# Designing a nanobody against an Aspergillus crystallin-domain protein

The target is a beta/gamma crystallin "Greek key" domain-containing protein from Aspergillus, possibly represented here by just one domain. Its binding site combines neighbouring strands with the loops around them. All structures and binding effects below are model predictions, not experimental findings.

Target sequence: MVKVSQLTPLAAVLSGLASAASAQIGFCTDVNFGGTCINFPIVSDTCVDFKGGLTLLYHEVSSVIVPAGFICELYHDYGCTSSSITLLQGRWKGLFSVPNGSGSTMNFNDLTASFSCSPI

Starting nanobody: QVKLEESGGGLVQAGRSLRLSCAASEHTSRYKHLGWFRQAPGKERESVAVIKWGSNNTSYADSVKGRFTISRDNAKKTLYLQMNSLKPEDTAVYYCAAFTLYRDRLFSWGQGTQVTVSS

In silico complex, binder last:
């Protein structure tokens, strides 16, 4: 089991052939990248629950940074189940009004319990 | 696997519009996502727009928000990308894909269609 805060420094140390900007997803508990922020190394196609060292993120995520080369999905329930949103690469300043594909929006602020990221 | 064929690319002046189409050989409901991606010379492929099957959730790259619109027509088995206010930076080969992420990751790619935006 790997703790989030301790992994971030280790991932940075492993940047030999990998760039210092190795694929990490950023989560912050307030909009506009405020509050408490955690950068978590992406393990491709793996569901990560907000448990253990990530518990502070459970239903608290308000902004997200998705790195190039990945598409990430954020889920309402553990195990990457229930309702979800799909985030492309970029800086997502807030999750209150995320497009739902039908010309409407949905609110996913403070609703995430798990996530997964897939390489393109 | 589904076969995907893009069309509608071409040379266009900046500020103009194009509409890309992606025809599928069969219904794509078994894939959780449909999307458009692009790759410019010397750059890595990037996601442009994605629509999730069922929930109709969409997501757009920051660089295209407000200018591009993804849509689909299930009866015609066709995915669309409406590209407005085109910029030279939009020049790339555009690919459509039907795909599933996490759990059973699978991408089925089209062959690509060239979009060239002249200033």
């Amino acid at each position: 089991m790997v703790k989030v805060s301790q992994l971030t420094p280790l991932a940075a140390v492993l940047s030999g052939l990998a760039s210092a900007a190795s694929a990490q997803i950023g989560f912050c508990t307030d909009v506009n990248f405020g509050g408490t922020c955690i950068n978590f190394p992406i393990v491709s196609d793996t569901c990560v629950d907000f448990k253990g060292g990530l518990t502070l993120l459970y239903h608290e995520v308000s902004s997200v940074i998705v790195p190039a080369g990945f598409i990430c999905e954020l889920y309402h329930d553990y195990g990457c189940t229930s309702s979800s949103i799909t985030l492309l690469q970029g800086r997502w300043k807030g999750l209150f009004s995320v497009p739902n594909g039908s010309g409407s929006t949905m609110n996913f602020n403070d609703l995430t319990a798990s996530f997964s990221c897939s390489p393109i | 696997q589904v076969k995907l064929e893009e069309s509608g690319g071409g040379l266009v002046q900046a500020g103009r519009s194009l509409r890309l189409s992606c025809a599928a050989s069969e219904h794509t409901s078994r894939y959780k996502h449909l999307g458009w991606f692009r790759q410019a010379p010397g750059k890595e492929r990037e996601s442009v727009a994605v629509i999730k099957w069922g929930s109709n959730n969409t997501s757009y790259a920051d660089s295209v928000k407000g200018r591009f619109t993804i849509s689909r027509d299930n009866a015609k088995k066709t995915l669309y990308l409406q590209m407005n206010s085109l910029k030279p930076e939009d020049t790339a080969v555009y690919y459509c894909a039907a795909f599933t992420l996490y759990r059973d990751r699978l991408f089925s790619w089209g062959q690509g269609t060239q979009v060239t935006v002249s200033s």

Residues are numbered sequentially along each chain, without an antibody numbering scheme. Substitutions always belong to the binder. Each design is compared with the working design, the best so far, which is initially the starting nanobody.

## Design 1: K52N and N57S

In CDR2, Lys52 forms a salt bridge with target Glu73 and a hydrogen bond to Ser84. Asn57 hydrogen-bonds to the target backbone at Ser84 and Asn100.

Predicted affinity is essentially unchanged, and the working design stays. Both new residues only graze the target, but binder His33 now rests on target Thr86 and binder Thr58 finds a backbone hydrogen bond with target Pro99, which may compensate.

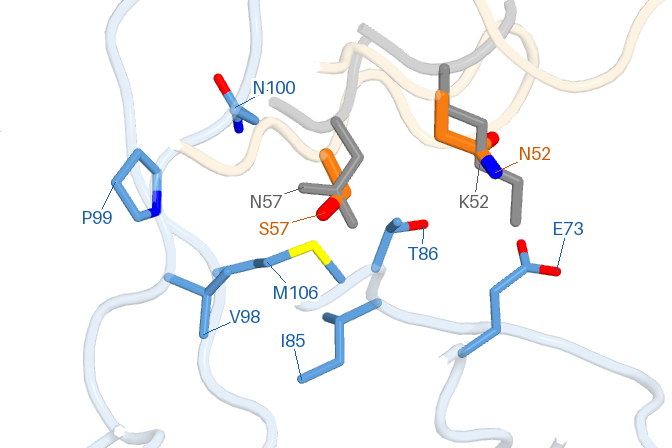
K52N and N57S near target Glu73, Thr86 and Asn100, with old side chains gray, new ones orange and target residues blue. Here and below, any dashes link polar atoms that lie close in one sampled model; the description keeps to bonds found in a majority of the models.

## Design 2: Y102R and R105I

In CDR3, Tyr102 lies against target Asp45, Thr46, Cys47, Cys80 and Ser116, and its backbone hydrogen-bonds to Ser118. Arg105 contacts target Asp45 and hydrogen-bonds to the Pro119 backbone.

The pair is predicted to weaken binding greatly and is discarded. No reliable binding geometry emerges. Losing a broad aromatic surface, a hydrogen-bond donor or both could be responsible.

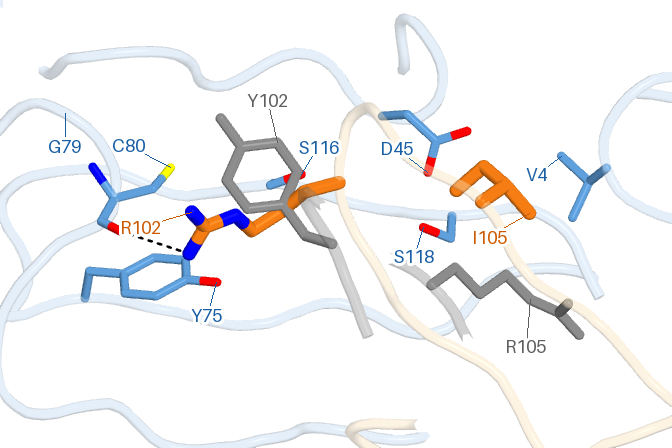
Y102R and R105I with target Asp45, Tyr75, Cys80 and Ser118.

## Design 3: T58L and R105E

Thr58 in CDR2 touches target Gly101 and hydrogen-bonds to its backbone, while Arg105 sits against target Asp45 and Pro119.

Predicted affinity decreases sharply, so neither substitution is kept. The complex cannot be modelled with confidence. Leucine lacks threonine's hydroxyl, and glutamate would bring negative charge near target Asp45; either might contribute.

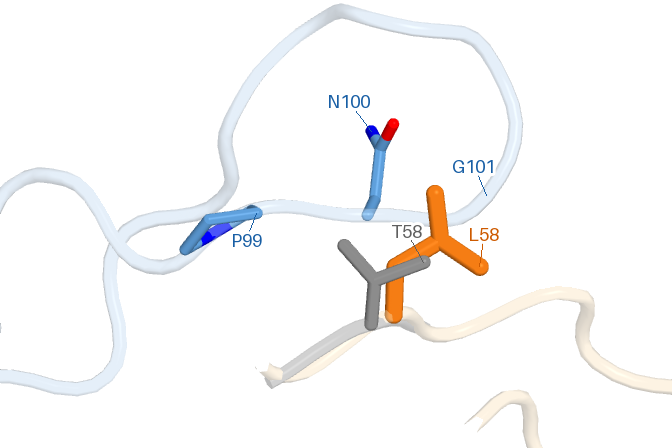
T58L beside target Pro99, Asn100 and Gly101.

## Design 4: H33Y, S55K and L101R

His33 in CDR1 hydrogen-bonds to target Glu73, and Ser55 in CDR2 brushes target Asn100. Leu101 in CDR3 rests on target Ile71, Glu73 and Ser118.

Together these are predicted to be harmful and are dropped. The binder shifts: Tyr33 bonds to target Glu73 and reaches Ile71, Lys55 hardly engages, and Arg101 has no stable partner. Binder Phe37 and Phe99 also leave target Ile71, suggesting poorer burial of this hydrophobic residue.

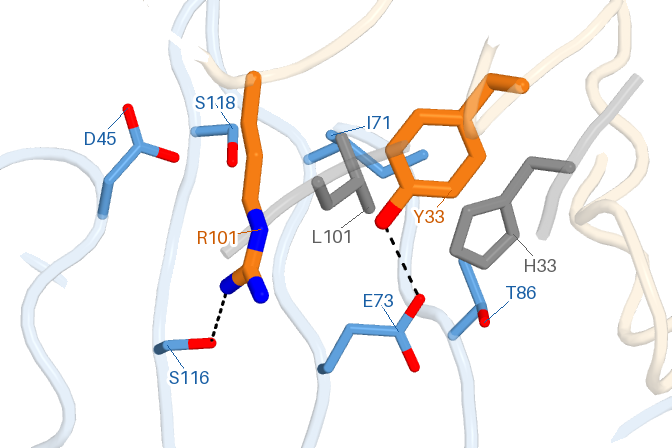
H33Y and L101R around target Ile71, Glu73 and Ser118.

## Design 5: S55E, R103A and R105N

Ser55 only skims target Asn100, as CDR3's Arg103 does target Gly79 and Cys80. Arg105 engages target Asp45 and Pro119.

This combination is predicted to be very harmful and is rejected. Without a dependable pose the cause is uncertain, though removing two positive charges and adding a negative one may suit this acidic site poorly.

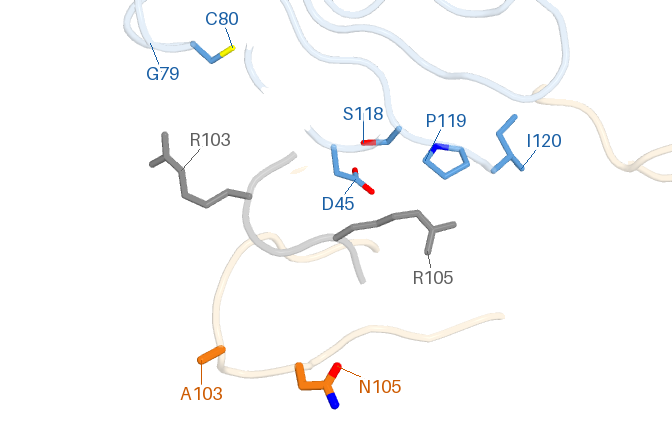
R105N and R103A, overlaid on the earlier design's pose, near target Asp45, Cys80 and Pro119.

## Design 6: L101Y and Y102W

Leu101 covers target Ile71, Glu73 and Ser118, while Tyr102 spreads over the patch around target Cys47 and Cys80.

Enlarging both is predicted to weaken binding severely, and the working design stands. The model cannot place the binder confidently. Two bulkier neighbours may crowd this surface.

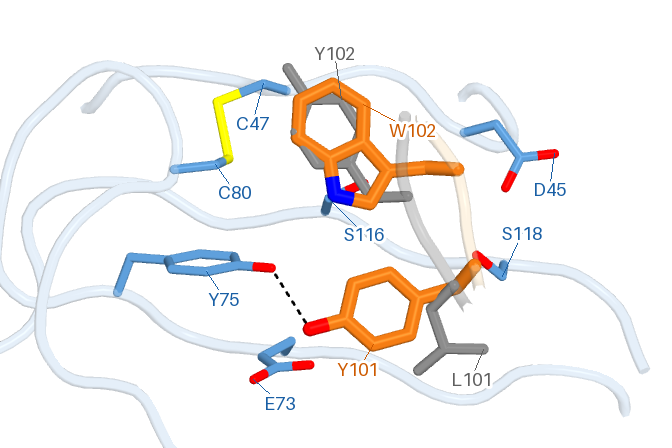
L101Y and Y102W with target Cys47, Glu73, Cys80 and Ser116.

## Design 7: S55G, N57D and S59Y

All three positions lie in CDR2. Ser55 is marginally in contact with target Asn100, Asn57 bonds to the target backbone at Ser84 and Asn100, and Ser59 does so at Thr86.

Predicted affinity increases, and this becomes the working design. Asp57 hydrogen-bonds to the target backbone at Gly101, Ser102 and Gly103, Tyr59 lies across target Thr86, Leu88 and Pro99, and Gly55 makes little contact. A carboxylate suits exposed backbone amides, and a ring covers more nonpolar surface than serine. These gains plausibly outweigh the hydrogen bonds lost by binder His33, Lys52 and Thr58.

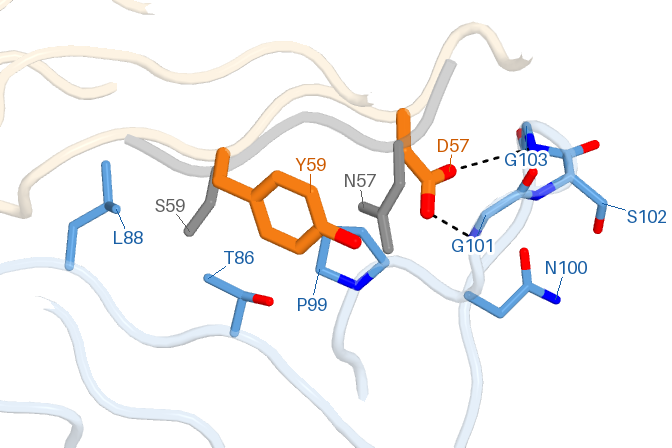
N57D and S59Y, with the earlier binder overlaid on the new pose, near target Thr86, Leu88, Pro99 and Gly101.

## Design 8: Y102R and R103K

Tyr102 still occupies the patch around target Cys47 and Cys80. Arg103 now hydrogen-bonds to the target backbone at Gly79 and Cys80.

The substitutions are predicted to weaken binding and are not kept. Arg102 only brushes the patch, and Lys103 finds no lasting contact. A flexible, charged chain probably replaces the flat ring poorly.

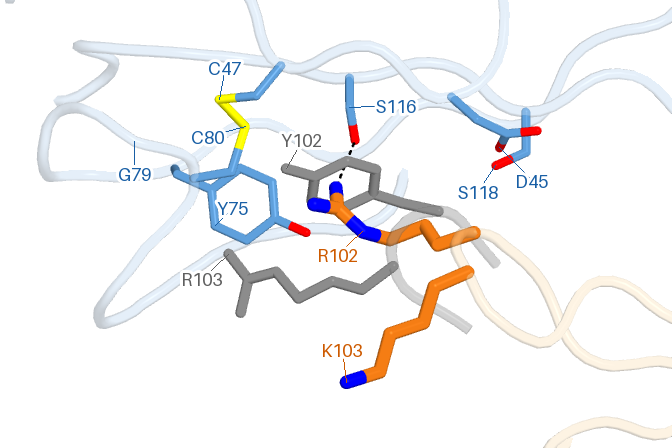
Y102R and R103K near target Asp45, Gly79, Cys80 and Ser116.

## Design 9: H33I and Y59T

His33 now lightly touches target Glu73 and Thr86, while Tyr59 spans target Thr86, Leu88 and Pro99.

Predicted affinity decreases steeply, and the pair is set aside. Ile33 scarcely reaches target Glu73, and Thr59 contacts target Leu88 and Trp92. Binder Asp57 and Tyr102 each lose a hydrogen bond, but these modest changes do not clearly explain so large a drop.

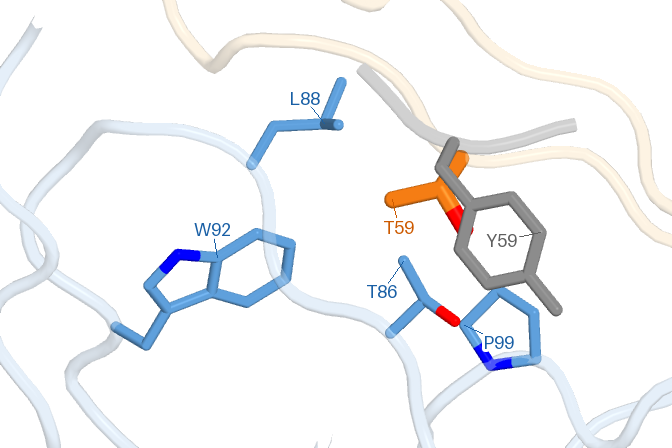
Y59T among target Thr86, Leu88, Trp92 and Pro99.

## Design 10: Y59T and F99K

Tyr59 rests on target Thr86, Leu88 and Pro99, and Phe99 in CDR3 sits against target Ile71.

This pairing is predicted to be harmful, leaving the working design unchanged. In a shifted pose, Thr59 retains only target Leu88, while Lys99 forms a salt bridge with target Asp45 and touches Ser118. The new charge pair may not repay the loss of aromatic cover on target Ile71, which binder Phe37 also leaves.

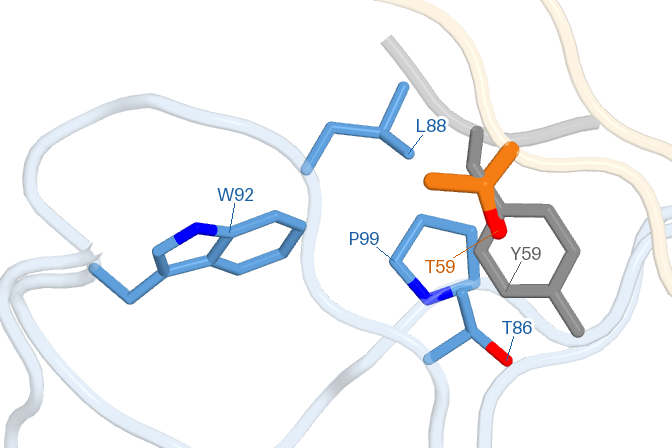
Y59T beside target Thr86, Leu88, Trp92 and Pro99.

## Design 11: D57L and R103P

Asp57 hydrogen-bonds along the target backbone from Gly101 to Gly103, and Arg103 bonds to it at Gly79 and Cys80.

The pair is predicted to strengthen binding and is carried forward. Leu57 nestles against target Asn100 and Gly101, Pro103 makes no persistent contact, and binder Arg105 gains a hydrogen bond to target Ser118. Leucine may be easier to bury than a carboxylate, and proline may stiffen CDR3, but their effects cannot be separated.

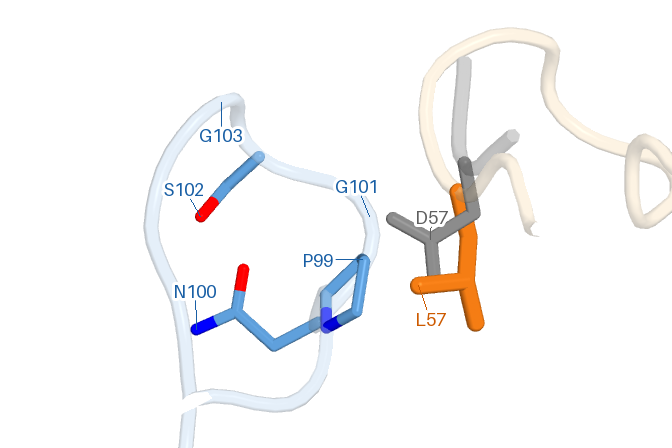
D57L against the target loop from Pro99 to Gly103.

## Design 12: H33Y, N56D and Y59S

His33 grazes target Glu73 and Thr86, and Asn56 in CDR2 grazes target Gly101 and Ser102. Tyr59 now covers target Thr86, Leu88 and Val98.

These are predicted to be strongly harmful and are abandoned. Tyr33 hydrogen-bonds to target Glu73, Asp56 bonds to the target backbone at Gly101 and Gly103, and Ser59 touches target Leu88. However, the binder shifts and its framework loses contact with target Ala68, Gly69 and Gln89. The local gains may come at the expense of overall fit.

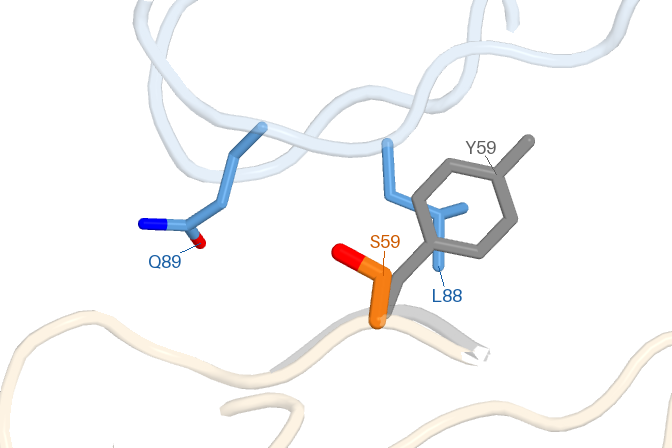
Y59S, with the earlier binder overlaid on the new pose, near target Leu88 and Gln89.

## Design 13: Y59D and Y102Q

Tyr59 contacts target Thr86, Leu88 and Val98, and Tyr102 contacts target Cys47, Cys80 and Ser116.

Predicted affinity decreases greatly, so both tyrosines stay. Asp59 lies against target Leu88 and Trp92, an unfavorable setting for a charge. Gln102 hydrogen-bonds to target Ser116 and touches Tyr75 and Cys80, but leaves Cys47. Both may be too polar for these surfaces.

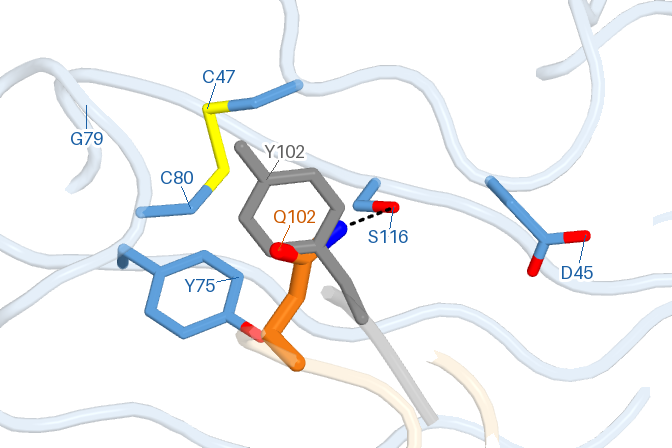
Y102Q with target Cys47, Tyr75, Cys80 and Ser116.

## Design 14: Y59G and Y102V

Here too, the substitutions replace Tyr59, on target Thr86, Leu88 and Val98, and Tyr102, on target Cys47, Cys80 and Ser116.

The design is predicted to weaken binding substantially and is rejected. Gly59 has no side chain to cover target Leu88. Val102 touches target Asp45 and Ser116 but neither cysteine, suggesting that hydrophobicity without reach is insufficient.

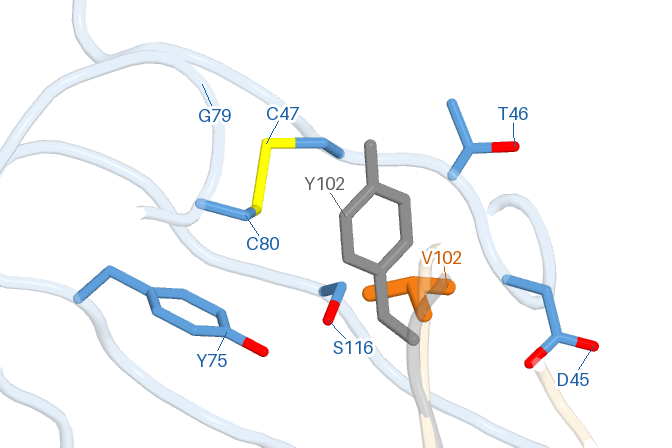
Y102V near target Asp45, Cys47, Cys80 and Ser116.

## Design 15: Y102K and R105N

Tyr102 lies on target Cys47, Cys80 and Ser116. Arg105 now forms a salt bridge with target Asp45 and hydrogen-bonds to Ser118 and the Pro119 backbone.

Replacing both is predicted to be very harmful, and neither change is retained. Lys102 keeps the tyrosine's partners, whereas Asn105 merely touches target Asp45. Losing the arginine's polar network is a likely contributor, though lysine may also fit less well than a ring.

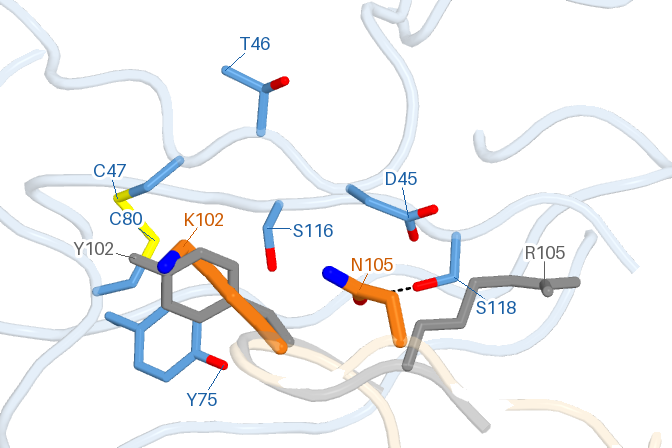
Y102K and R105N with target Asp45, Cys47, Cys80 and Ser118.

## Design 16: Y59T and D104N

Tyr59 sits on target Thr86, Leu88 and Val98, while Asp104 in CDR3 has no consistent target contact.

The pair is predicted to be helpful and becomes the working design. Thr59 contacts target Leu88 and Trp92, and binder Thr58 regains its hydrogen bond to the target Gly101 backbone, although some framework contacts disappear. Asn104 remains unengaged, so the contacts do not fully explain the gain; removing a negative charge may help. Y59T also appeared in two designs with lower predicted affinity, so its value may depend on the accompanying substitutions.

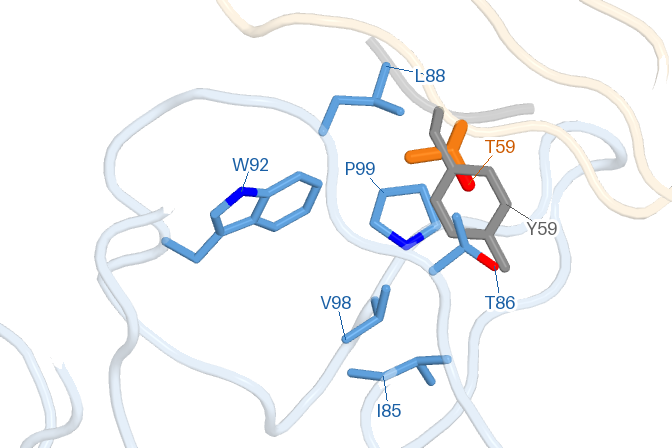
Y59T with target Thr86, Leu88, Trp92 and Val98.

## The final design

Design 16 is the best overall, with a confidently modelled interface and much higher predicted affinity than the starting nanobody. Its net substitutions are S55G, N57L, S59T, R103P and D104N.

Final sequence: QVKLEESGGGLVQAGRSLRLSCAASEHTSRYKHLGWFRQAPGKERESVAVIKWGGNLTTYADSVKGRFTISRDNAKKTLYLQMNSLKPEDTAVYYCAAFTLYPNRLFSWGQGTQVTVSS

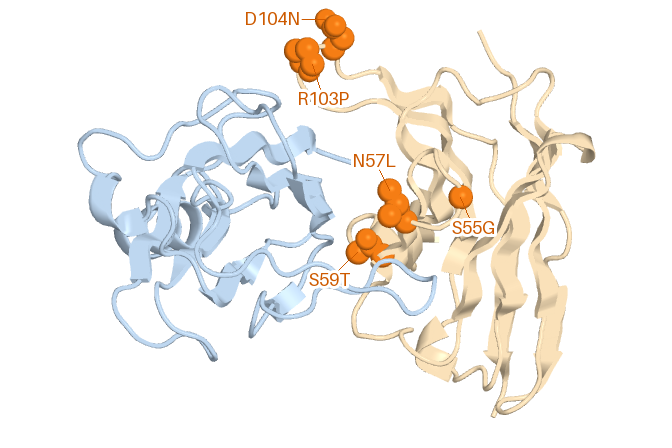
The final complex, with the target pale blue, the binder pale orange and side chains that differ from the start as orange spheres.

## What this target wants from a binder

Every design combines substitutions, so single-position preferences are inferences. In CDR3, the predictions favor Tyr102 over target Cys47 and Cys80, and Arg105 beside target Asp45, Ser118 and Pro119. Every design replacing either has lower predicted affinity. They also favor hydrophobic Phe99 and Leu101 on target Ile71, while position 103 tolerates proline.

Elsewhere, the favored design keeps His33 and Lys52 at target Glu73, although the lysine's salt bridge appears dispensable. Leu57 and Thr58 follow the backbone of the target's Asn100–Gly101 loop. Position 59 accommodates tyrosine or, in the right context, threonine against target Leu88.

The predictions argue against charged residues at binder positions 99, 101 and 102, enlarging 101 and 102 together, replacing His33, and gaining local polar contacts at the cost of the wider fit.